# Minibinder variants against a Bacteroidota thioredoxin family protein

The target was a thioredoxin family protein from Bacteroidota.

Target sequence: MRYLFILALFVSLQSFASDSTKLYNLSANVKKDIATALSKAKKEGKHVLIQVGGNWCIWCYRFHDFVEKDTALNRIENESYVVYHLNYSKENKNLEALKSFGFPQRFGFPVFVILDANGNRLHTQDSSLLEEGKGYNAQKVKSFFEAWSPAALNEKNYKE

Starting minibinder: QPAFGGSYARYLERARENRPLYAQAVKLLDRVGASLETVDRFAAELALLFDDPSASDEEMMELQEDYED

A model of the two together, with the target as the first chain:
Amino acid sequence: MRYLFILALFVSLQSFASDSTKLYNLSANVKKDIATALSKAKKEGKHVLIQVGGNWCIWCYRFHDFVEKDTALNRIENESYVVYHLNYSKENKNLEALKSFGFPQRFGFPVFVILDANGNRLHTQDSSLLEEGKGYNAQKVKSFFEAWSPAALNEKNYKE
Amino acid sequence: QPAFGGSYARYLERARENRPLYAQAVKLLDRVGASLETVDRFAAELALLFDDPSASDEEMMELQEDYED
């Protein structure tokens, strides 16, 4: 009779996941990044979803994680939008860019600005309207993504 | 409006002059039904950390979590 001593090596597979990636680039050139996002949105038939916030903003990370971990929401976001994270922080408040979007930071953070592929501002969304408890409501977030999608604004979907 | 030595009035005005962070404080505390005095205090603490070069993003996130509890 062979006794196999399986030493349970507690190899703590610590996933050195830098799962907490920084969402916001403090030194980004916002004008250049928006131009790139608009070009991609035009090529792919998408809108631009600007997420205004900072690496100091807990609700900004909660939104990112909520969408990333929900397969249906993640798919809808990627199909309809080019996402851009616009930094607001003590190091760089990006006030000129935010002025050009009508001062969306007046709602607190995160706040969402929707552009069409031509750079026209379609909507500004206060994220508090999408909240539930210490997180977000999946149906409210889904409805928000769908309402400002290219499909939602296509006249062909409203024929007699 | 009560007239007093201006310290309370200056406190409120300072908190409200930082509009994006005051809006953040209102957003965080509205769901828990916090008093206006609690919102004003949180907004001031958040603004002070936001203006402090030595304050980290983690400290600011912890402040936000602490007020939600």
């Amino acid at each position: 009779m062979r006794y196999l001593f399986i030493l349970a090596l507690f190899v703590s597979l610590q996933s050195f996941a830098s799962d907490s990636t920084k969402l916001y680039n403090l030194s980004a050139n916002v004008k250049k990044d928006i131009a790139t996002a608009l070009s991609k949105a035009k090529k792919e038939g998408k809108h631009v979803l600007i997420q205004v916030g900072g690496n100091w903003c807990i609700w900004c990370y909660r939104f990112h994680d909520f969408v990333e971990k929900d397969t249906a929401l993640n798919r809808i976001e990627n199909e309809s939008y080019v996402v851009y994270h616009l930094n607001y922080s003590k190091e760089n408040k990006n006030l000129e860019a935010l002025k050009s979007f009508g001062f969306p930071q007046r709602f607190g953070f995160p706040v969402f600005v929707i552009l069409d592929a031509n750079g026209n501002r379609l909507h500004t969304q206060d994220s508090s309207l999408l909240e539930e408890g210490k997180g977000y409501n999946a149906q409210k977030v889904k409805s928000f993504f769908e309402a400002w999608s290219p499909a939602a604004l296509n006249e062909k979907n409203y024929k007699e | 409006q009560p007239a007093f030595g201006g310290s309370y009035a200056r406190y409120l005005e300072r908190a409200r002059e930082n509009r994006p962070l005051y809006a953040q404080a209102v957003k965080l505390l509205d769901r828990v039904g916090a008093s206006l005095e609690t919102v004003d205090r949180f907004a001031a603490e958040l603004a002070l950390l936001f203006d402090d070069p030595s304050a980290s993003d983690e400290e600011m996130m912890e402040l936000q979590e602490d007020y939600e509890d």

Every structure and binding effect described here was computed, and none was measured.

Design 1. D57N + M61L changed helix 4 of the starting binder, the initial running best. D57 had formed a salt bridge with target K22 and rested against N55 and W56, while M61 had touched target W56 and I58. Predicted affinity was neither appreciably raised nor lowered, and the pair was not kept. N57 retained the packing without the salt bridge, and L61 additionally reached target C57 and Y61. Either both replacements were tolerated or their effects cancelled.

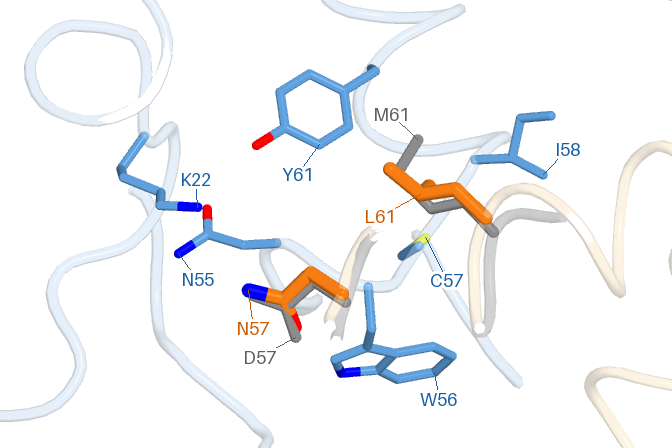
D57N + M61L beside target K22, N55, W56, C57, I58 and Y61, with old side chains gray, new ones orange and target residues blue. Here and below, any dashes link polar atoms that lie close in one sampled model; the text goes by what most predictions agree on, which may be fewer bonds.

Design 2. A55L + D57K altered a binder loop residue whose backbone had hydrogen-bonded to target K90, along with the aspartate paired with target K22. The computed change in binding was a large decrease. No reliable complex emerged. A lysine facing target K22 may have been repelled, but the bulkier loop residue could also have been responsible.

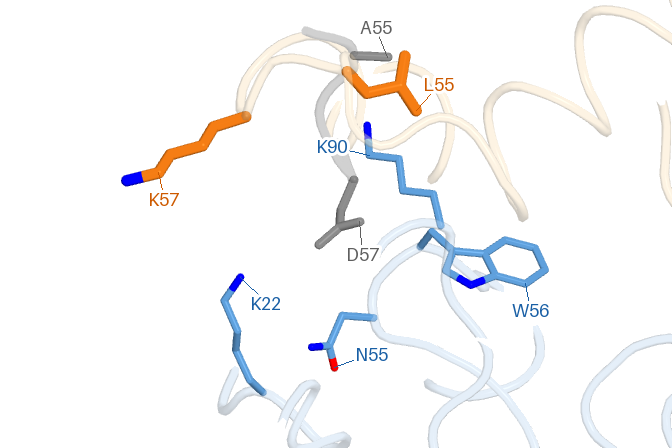
A55L + D57K laid onto the earlier design's pose, with target K22, N55, W56 and K90.

Design 3. R31A + F50Q replaced two large binder side chains. R31, in helix 2, had lain against target W59 and paired with E131; F50, in helix 3, had nestled among target W56, Y88, S89, K90 and K93. Against the running best, this was predicted to be a far poorer binder. Its placement on the target was uncertain. Losing the salt bridge, the aromatic packing or both could account for that.

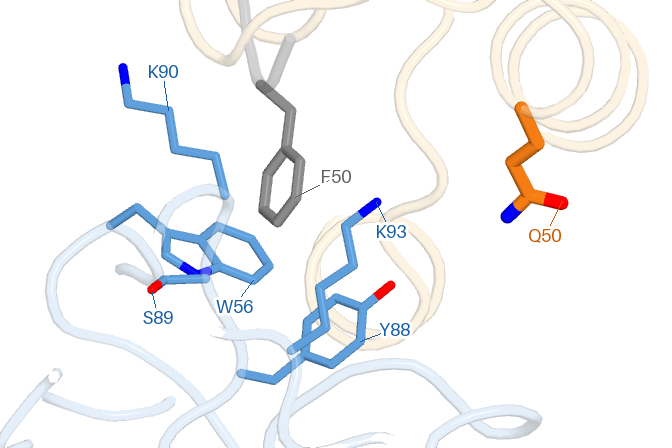
F50Q superimposed on the earlier design's pose, among target W56, Y88, S89, K90 and K93.

Design 4. D57G removed the binder side chain that had met target K22, N55 and W56. The modelled binding outlook was strongly negative, and no dependable pose was found. Since asparagine had been tolerated in design 1, the charge probably mattered less than the packing or the stability of helix 4, which glycine would tend to loosen.

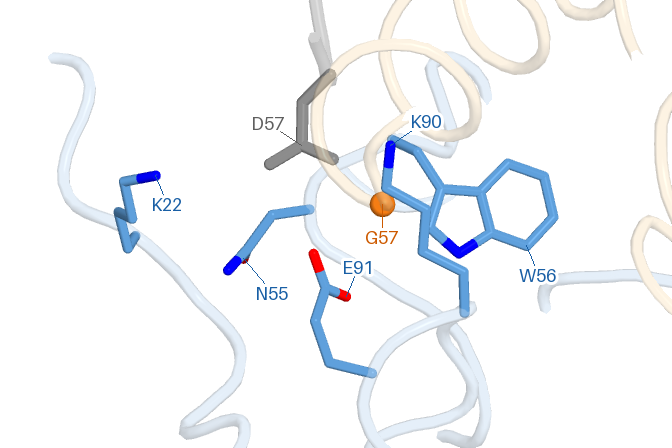
D57G on the earlier design's pose, near target K22, N55, W56, K90 and E91.

Design 5. E68K reversed a charge in binder helix 4, where the glutamate had hydrogen-bonded to target W59 and formed a salt bridge with R62. Predicted binding held, leaving the running best unchanged. K68 found no lasting partner, and binder L28 and D69 lost their contacts with target W59 and K134, respectively. Meanwhile binder K27 gained packing against target G108, and binder Q64 against target W56. The lost interactions may have been worth little, or these gains may have offset them.

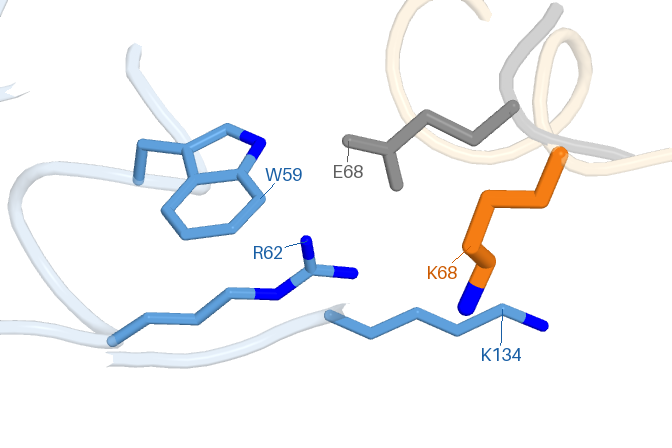
E68K with target W59, R62 and K134.

Design 6. F50K + D52L replaced the binder ring lying between target W56 and the Y88 loop, plus a loop aspartate whose backbone had bonded to target K90. Computed affinity stood far below that of the running best. The bound arrangement could not be settled. Lysine would plausibly be unwelcome beside target K90 and K93, although this design alone could not separate the replacements.

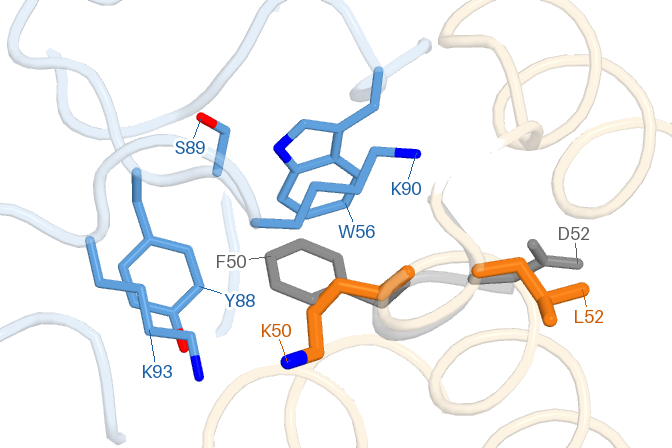
F50K + D52L with target W56, Y88, S89, K90 and K93.

Design 7. F50Q + Q64I changed the same binder ring and a helix 4 glutamine that had hydrogen-bonded to the backbone of target W56 and touched I58. Relative to the running best, predicted affinity was sharply lowered, with no trustworthy pose to inspect. Both original residues had contacted target W56, and an isoleucine side chain cannot hydrogen-bond, so the pair may have undermined the fit around that tryptophan.

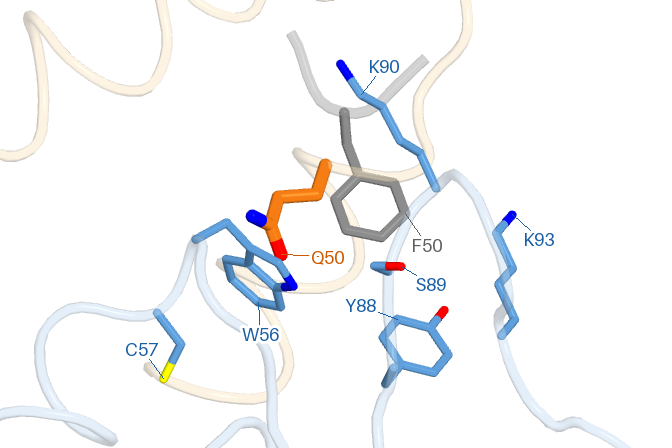
F50Q laid onto the earlier design's pose, with target W56, C57, Y88, S89, K90 and K93.

Design 8. A55E + E65W put an acid at the binder loop position bonded to target K90 and a large ring where E65 had leaned on target I58. The result was a steep decrease in modelled binding. No clear binding mode remained to explain it. The loop bond had used the backbone, so a charge complementary to target K90 need not have helped, and either larger side chain could have caused crowding.

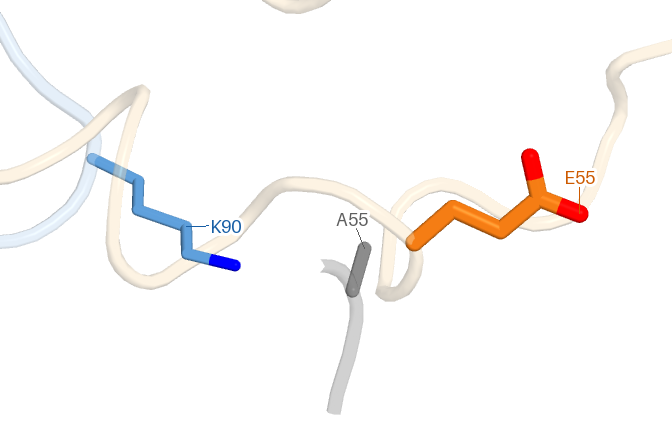
A55E on the earlier design's pose, beside target K90.

Design 9. F50T shortened the binder side chain that had spanned target W56, Y88, S89, K90 and K93. It was predicted to leave a poorer binder than the running best. T50 reached only target K90, although binder Q24 gained contact with target W56. This single replacement isolated the value of the phenylalanine, whose broad ring probably covered aromatic surfaces and lysine stems that threonine could not.

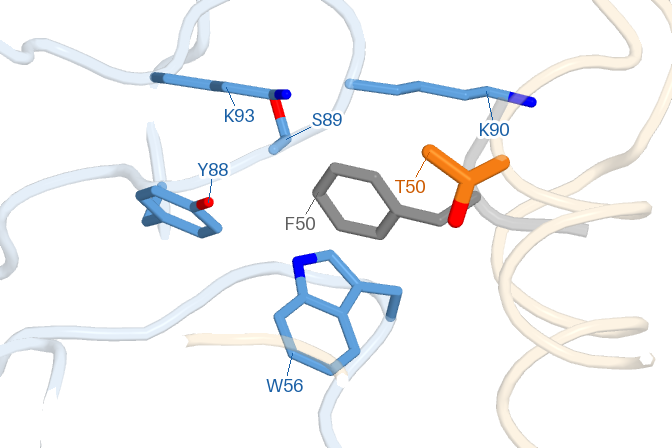
F50T with target W56, Y88, S89, K90 and K93.

Design 10. K27R + E68D preserved both charges. Binder K27, in helix 2, had hydrogen-bonded to target S127 and the backbones of F107 and P110, paired with D126 and touched S128; binder E68 had engaged target W59 and R62. The predicted outlook for binding was very unfavorable, and the binder could not be placed with confidence. Position 68 had already tolerated lysine, so arginine's larger head probably fitted the polar site poorly, though neither replacement was tried alone.

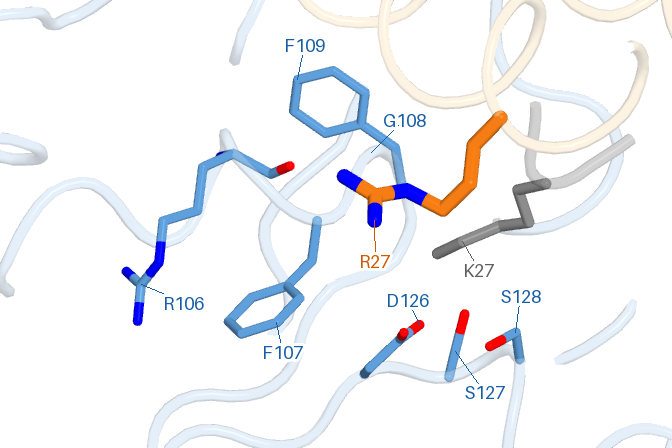
K27R superimposed on the earlier design's pose, with target R106 through F109 and D126 through S128.

Design 11. G33E + F50L changed a binder loop glycine with no steady target contact and the ring beside target W56 and Y88. Computed binding worsened greatly, and no convincing complex formed. Leucine may have been an inadequate substitute for a flat ring, or the loop may have needed glycine's backbone freedom.

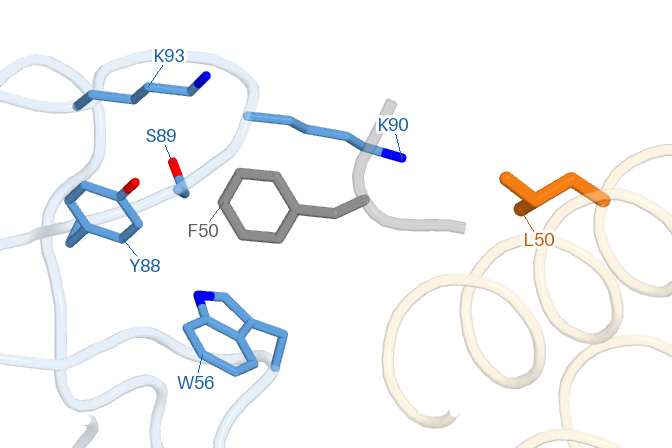
F50L on the earlier design's pose, among target W56, Y88, S89, K90 and K93.

Design 12. D52L alone replaced the binder aspartate whose backbone had bonded to target K90. Predicted affinity stood about level with that of the running best, which remained the starting design. L52 kept the bond, and binder K27 gained contact with target G108. A backbone interaction could evidently survive this change of side chain, pointing to F50K as the likelier cause of the loss in design 6.

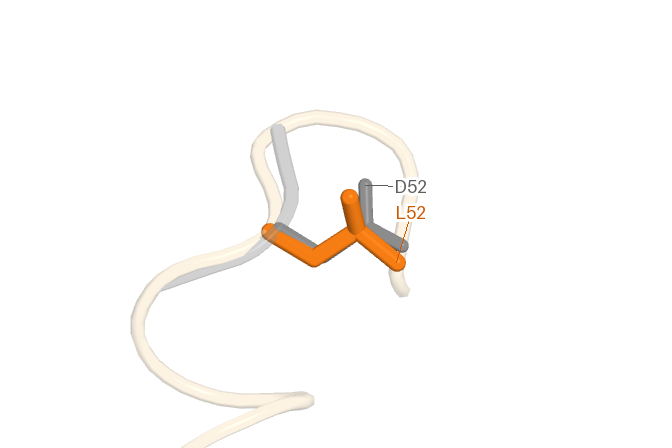
D52L, with no target residue close enough to be drawn.

Design 13. P53W replaced a binder loop proline that had only grazed target K90. Modelled affinity was greatly lowered, and the pose was unresolved. The proline may have shaped the loop so that the backbones of binder D52 and A55 faced target K90; alternatively, tryptophan was too large for the space.

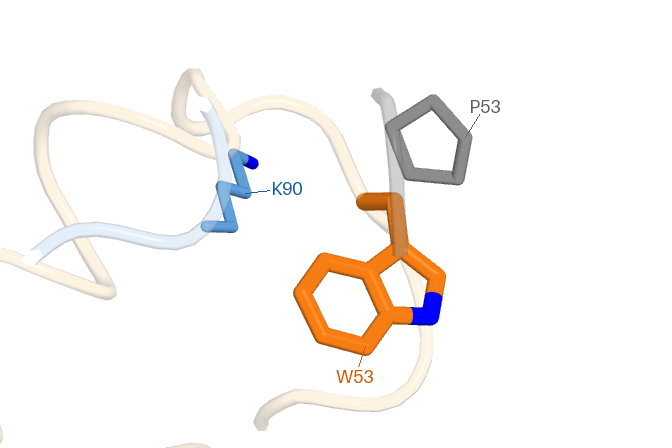
P53W laid onto the earlier design's pose, beside target K90.

Design 14. D69Q neutralized the binder's last side chain, which had formed a salt bridge with target K134. The computed change in binding was an increase, and this design became the running best. Q69 only brushed target K134, while binder Q24 gained packing against target W56. These contacts did not clearly explain the improvement, but the terminal salt bridge appeared dispensable.

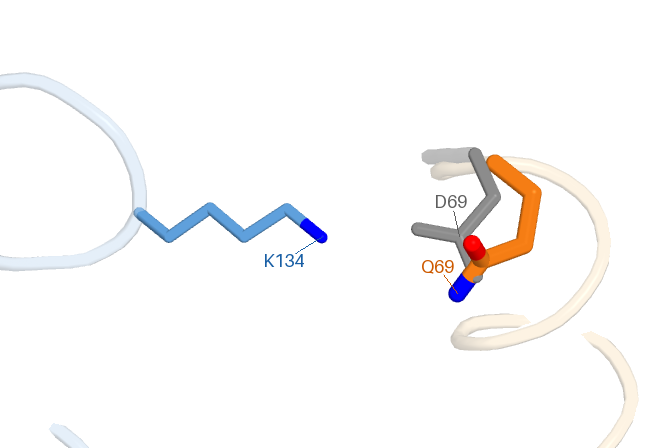
D69Q with target K134.

Design 15. F50I + A55G was made with D69Q carried forward. Binder F50 had contacted target W56, Y88, S89 and K90, and the binder's A55 backbone had bonded to that lysine. The pair was predicted to make a much poorer binder. I50 touched only target W56, G55 kept the backbone bond, and binder D51 gained a salt bridge with target K93. Reduced packing was a likely cause, as in design 9, perhaps compounded by a more flexible loop.

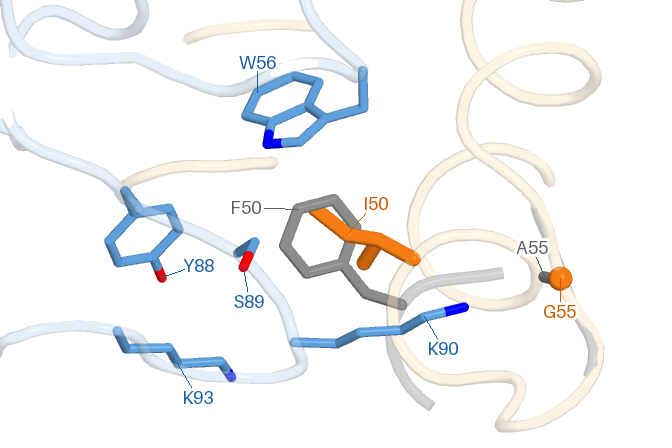
F50I + A55G with target W56, Y88, S89, K90 and K93.

Design 16. A23L enlarged a residue in binder helix 2 that had lightly touched target R106, F107 and G108. The computed binding outlook was strongly negative. L23 pressed against target R106, and binder L21 gained contact with target W56. Those added contacts did not account for the loss, but alanine may have let the helix sit close to the target in a way leucine could not.

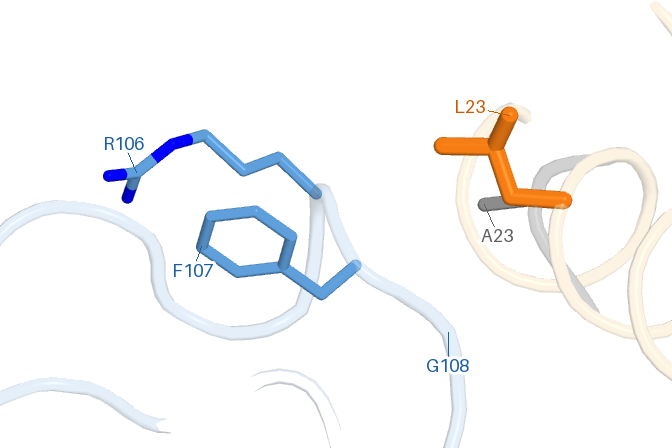
A23L with target R106, F107 and G108.

Design 17. D52L + E58L changed the binder aspartate whose backbone had met target K90 and a helix 4 glutamate with no persistent target partner. Predicted binding worsened severely, leaving no reliable pose. D52L had been neutral in the starting design, so suspicion fell on E58L or the combination, perhaps through an effect on the binder's own fold.

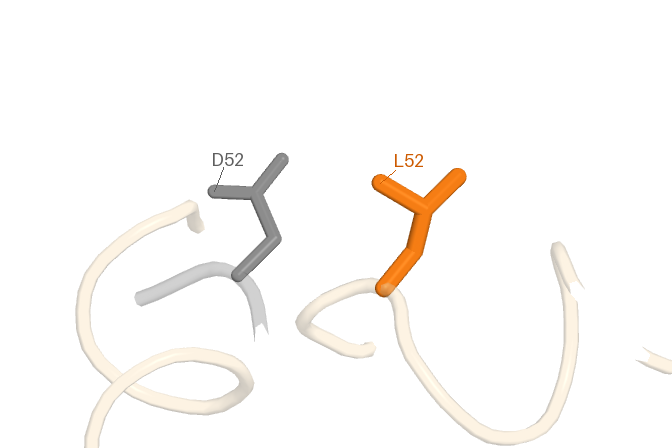
D52L on the earlier design's pose, with no target residue near enough to be drawn.

Design 18. Q64L + E68F made binder helix 4 more hydrophobic. Q64 had bonded to the backbone of target W56 and touched I58, while E68 had engaged target W59 and R62. Modelled affinity stood far below that of the running best, and the bound geometry was uncertain. As in design 7, a nonpolar residue at position 64 may have sacrificed a useful hydrogen bond, but neither design isolated that effect.

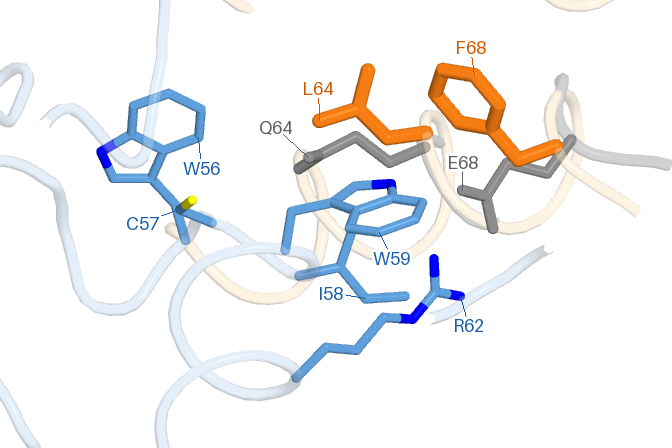
Q64L + E68F superimposed on the earlier design's pose, with target W56, C57, I58, W59 and R62.

Design 19. V26L + D66R changed residues in binder helices 2 and 4, neither of which had steadily touched the target. Predicted affinity was raised, and this design became the running best. Neither new side chain made a lasting target contact. Binder R19 gained packing against target R106, while binder Q24 lost its contact with target W56. Better helix stability or charge balance could have helped indirectly, but neither replacement could be credited alone.

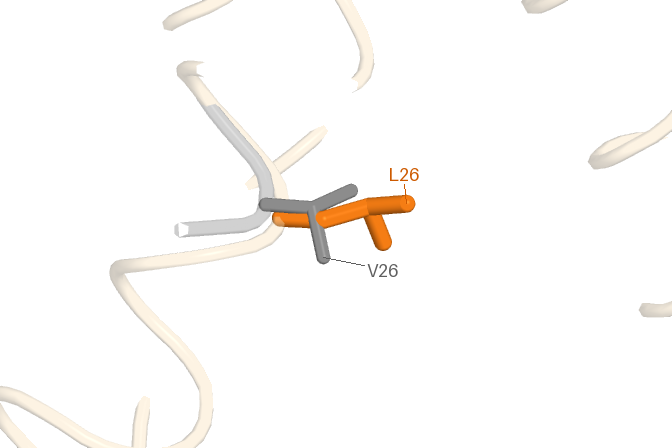
V26L, with no target residue close enough to be drawn.

The best design overall was design 19, carrying V26L + D66R + D69Q. It was predicted to bind far better than the start, and its interface was modelled with confidence.

Final sequence: QPAFGGSYARYLERARENRPLYAQALKLLDRVGASLETVDRFAAELALLFDDPSASDEEMMELQERYEQ

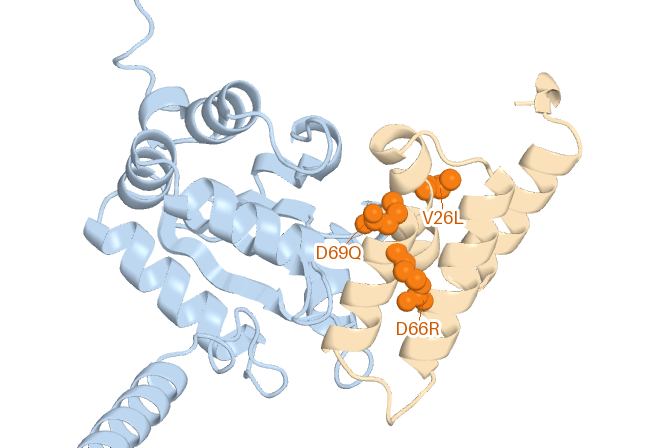
The whole final complex, with the target pale blue, the binder pale orange and the side chains of V26L + D66R + D69Q as orange spheres.

The predictions favored an aromatic ring at binder position 50, spanning target W56 and the Y88 to K90 loop. On binder helix 2, they favored a small residue at 23 and probably lysine at 27, which paired with target D126 and bonded to the F107 backbone. Binder P20 and Q24 met target F109, and binder R31 met target W59 and E131, though their individual worth was untested. In the binder loop facing target K90, proline at 53 was preferred to tryptophan, and the hydrogen bonds came from the backbone. On helix 4, aspartate or possibly asparagine suited position 57, while binder M60, M61 and Q64 covered the hydrophobic patch around target W56 and I58.

The predicted gains came from the edge of the interface and beyond it, with that core retained. The predictions argued against giving up the ring at binder position 50, adding bulk at 23 or 53, and placing glycine at 57. Less certainly, because the evidence came from paired replacements, they also disfavored arginine at 27, leucine at 58 and nonpolar side chains at 64.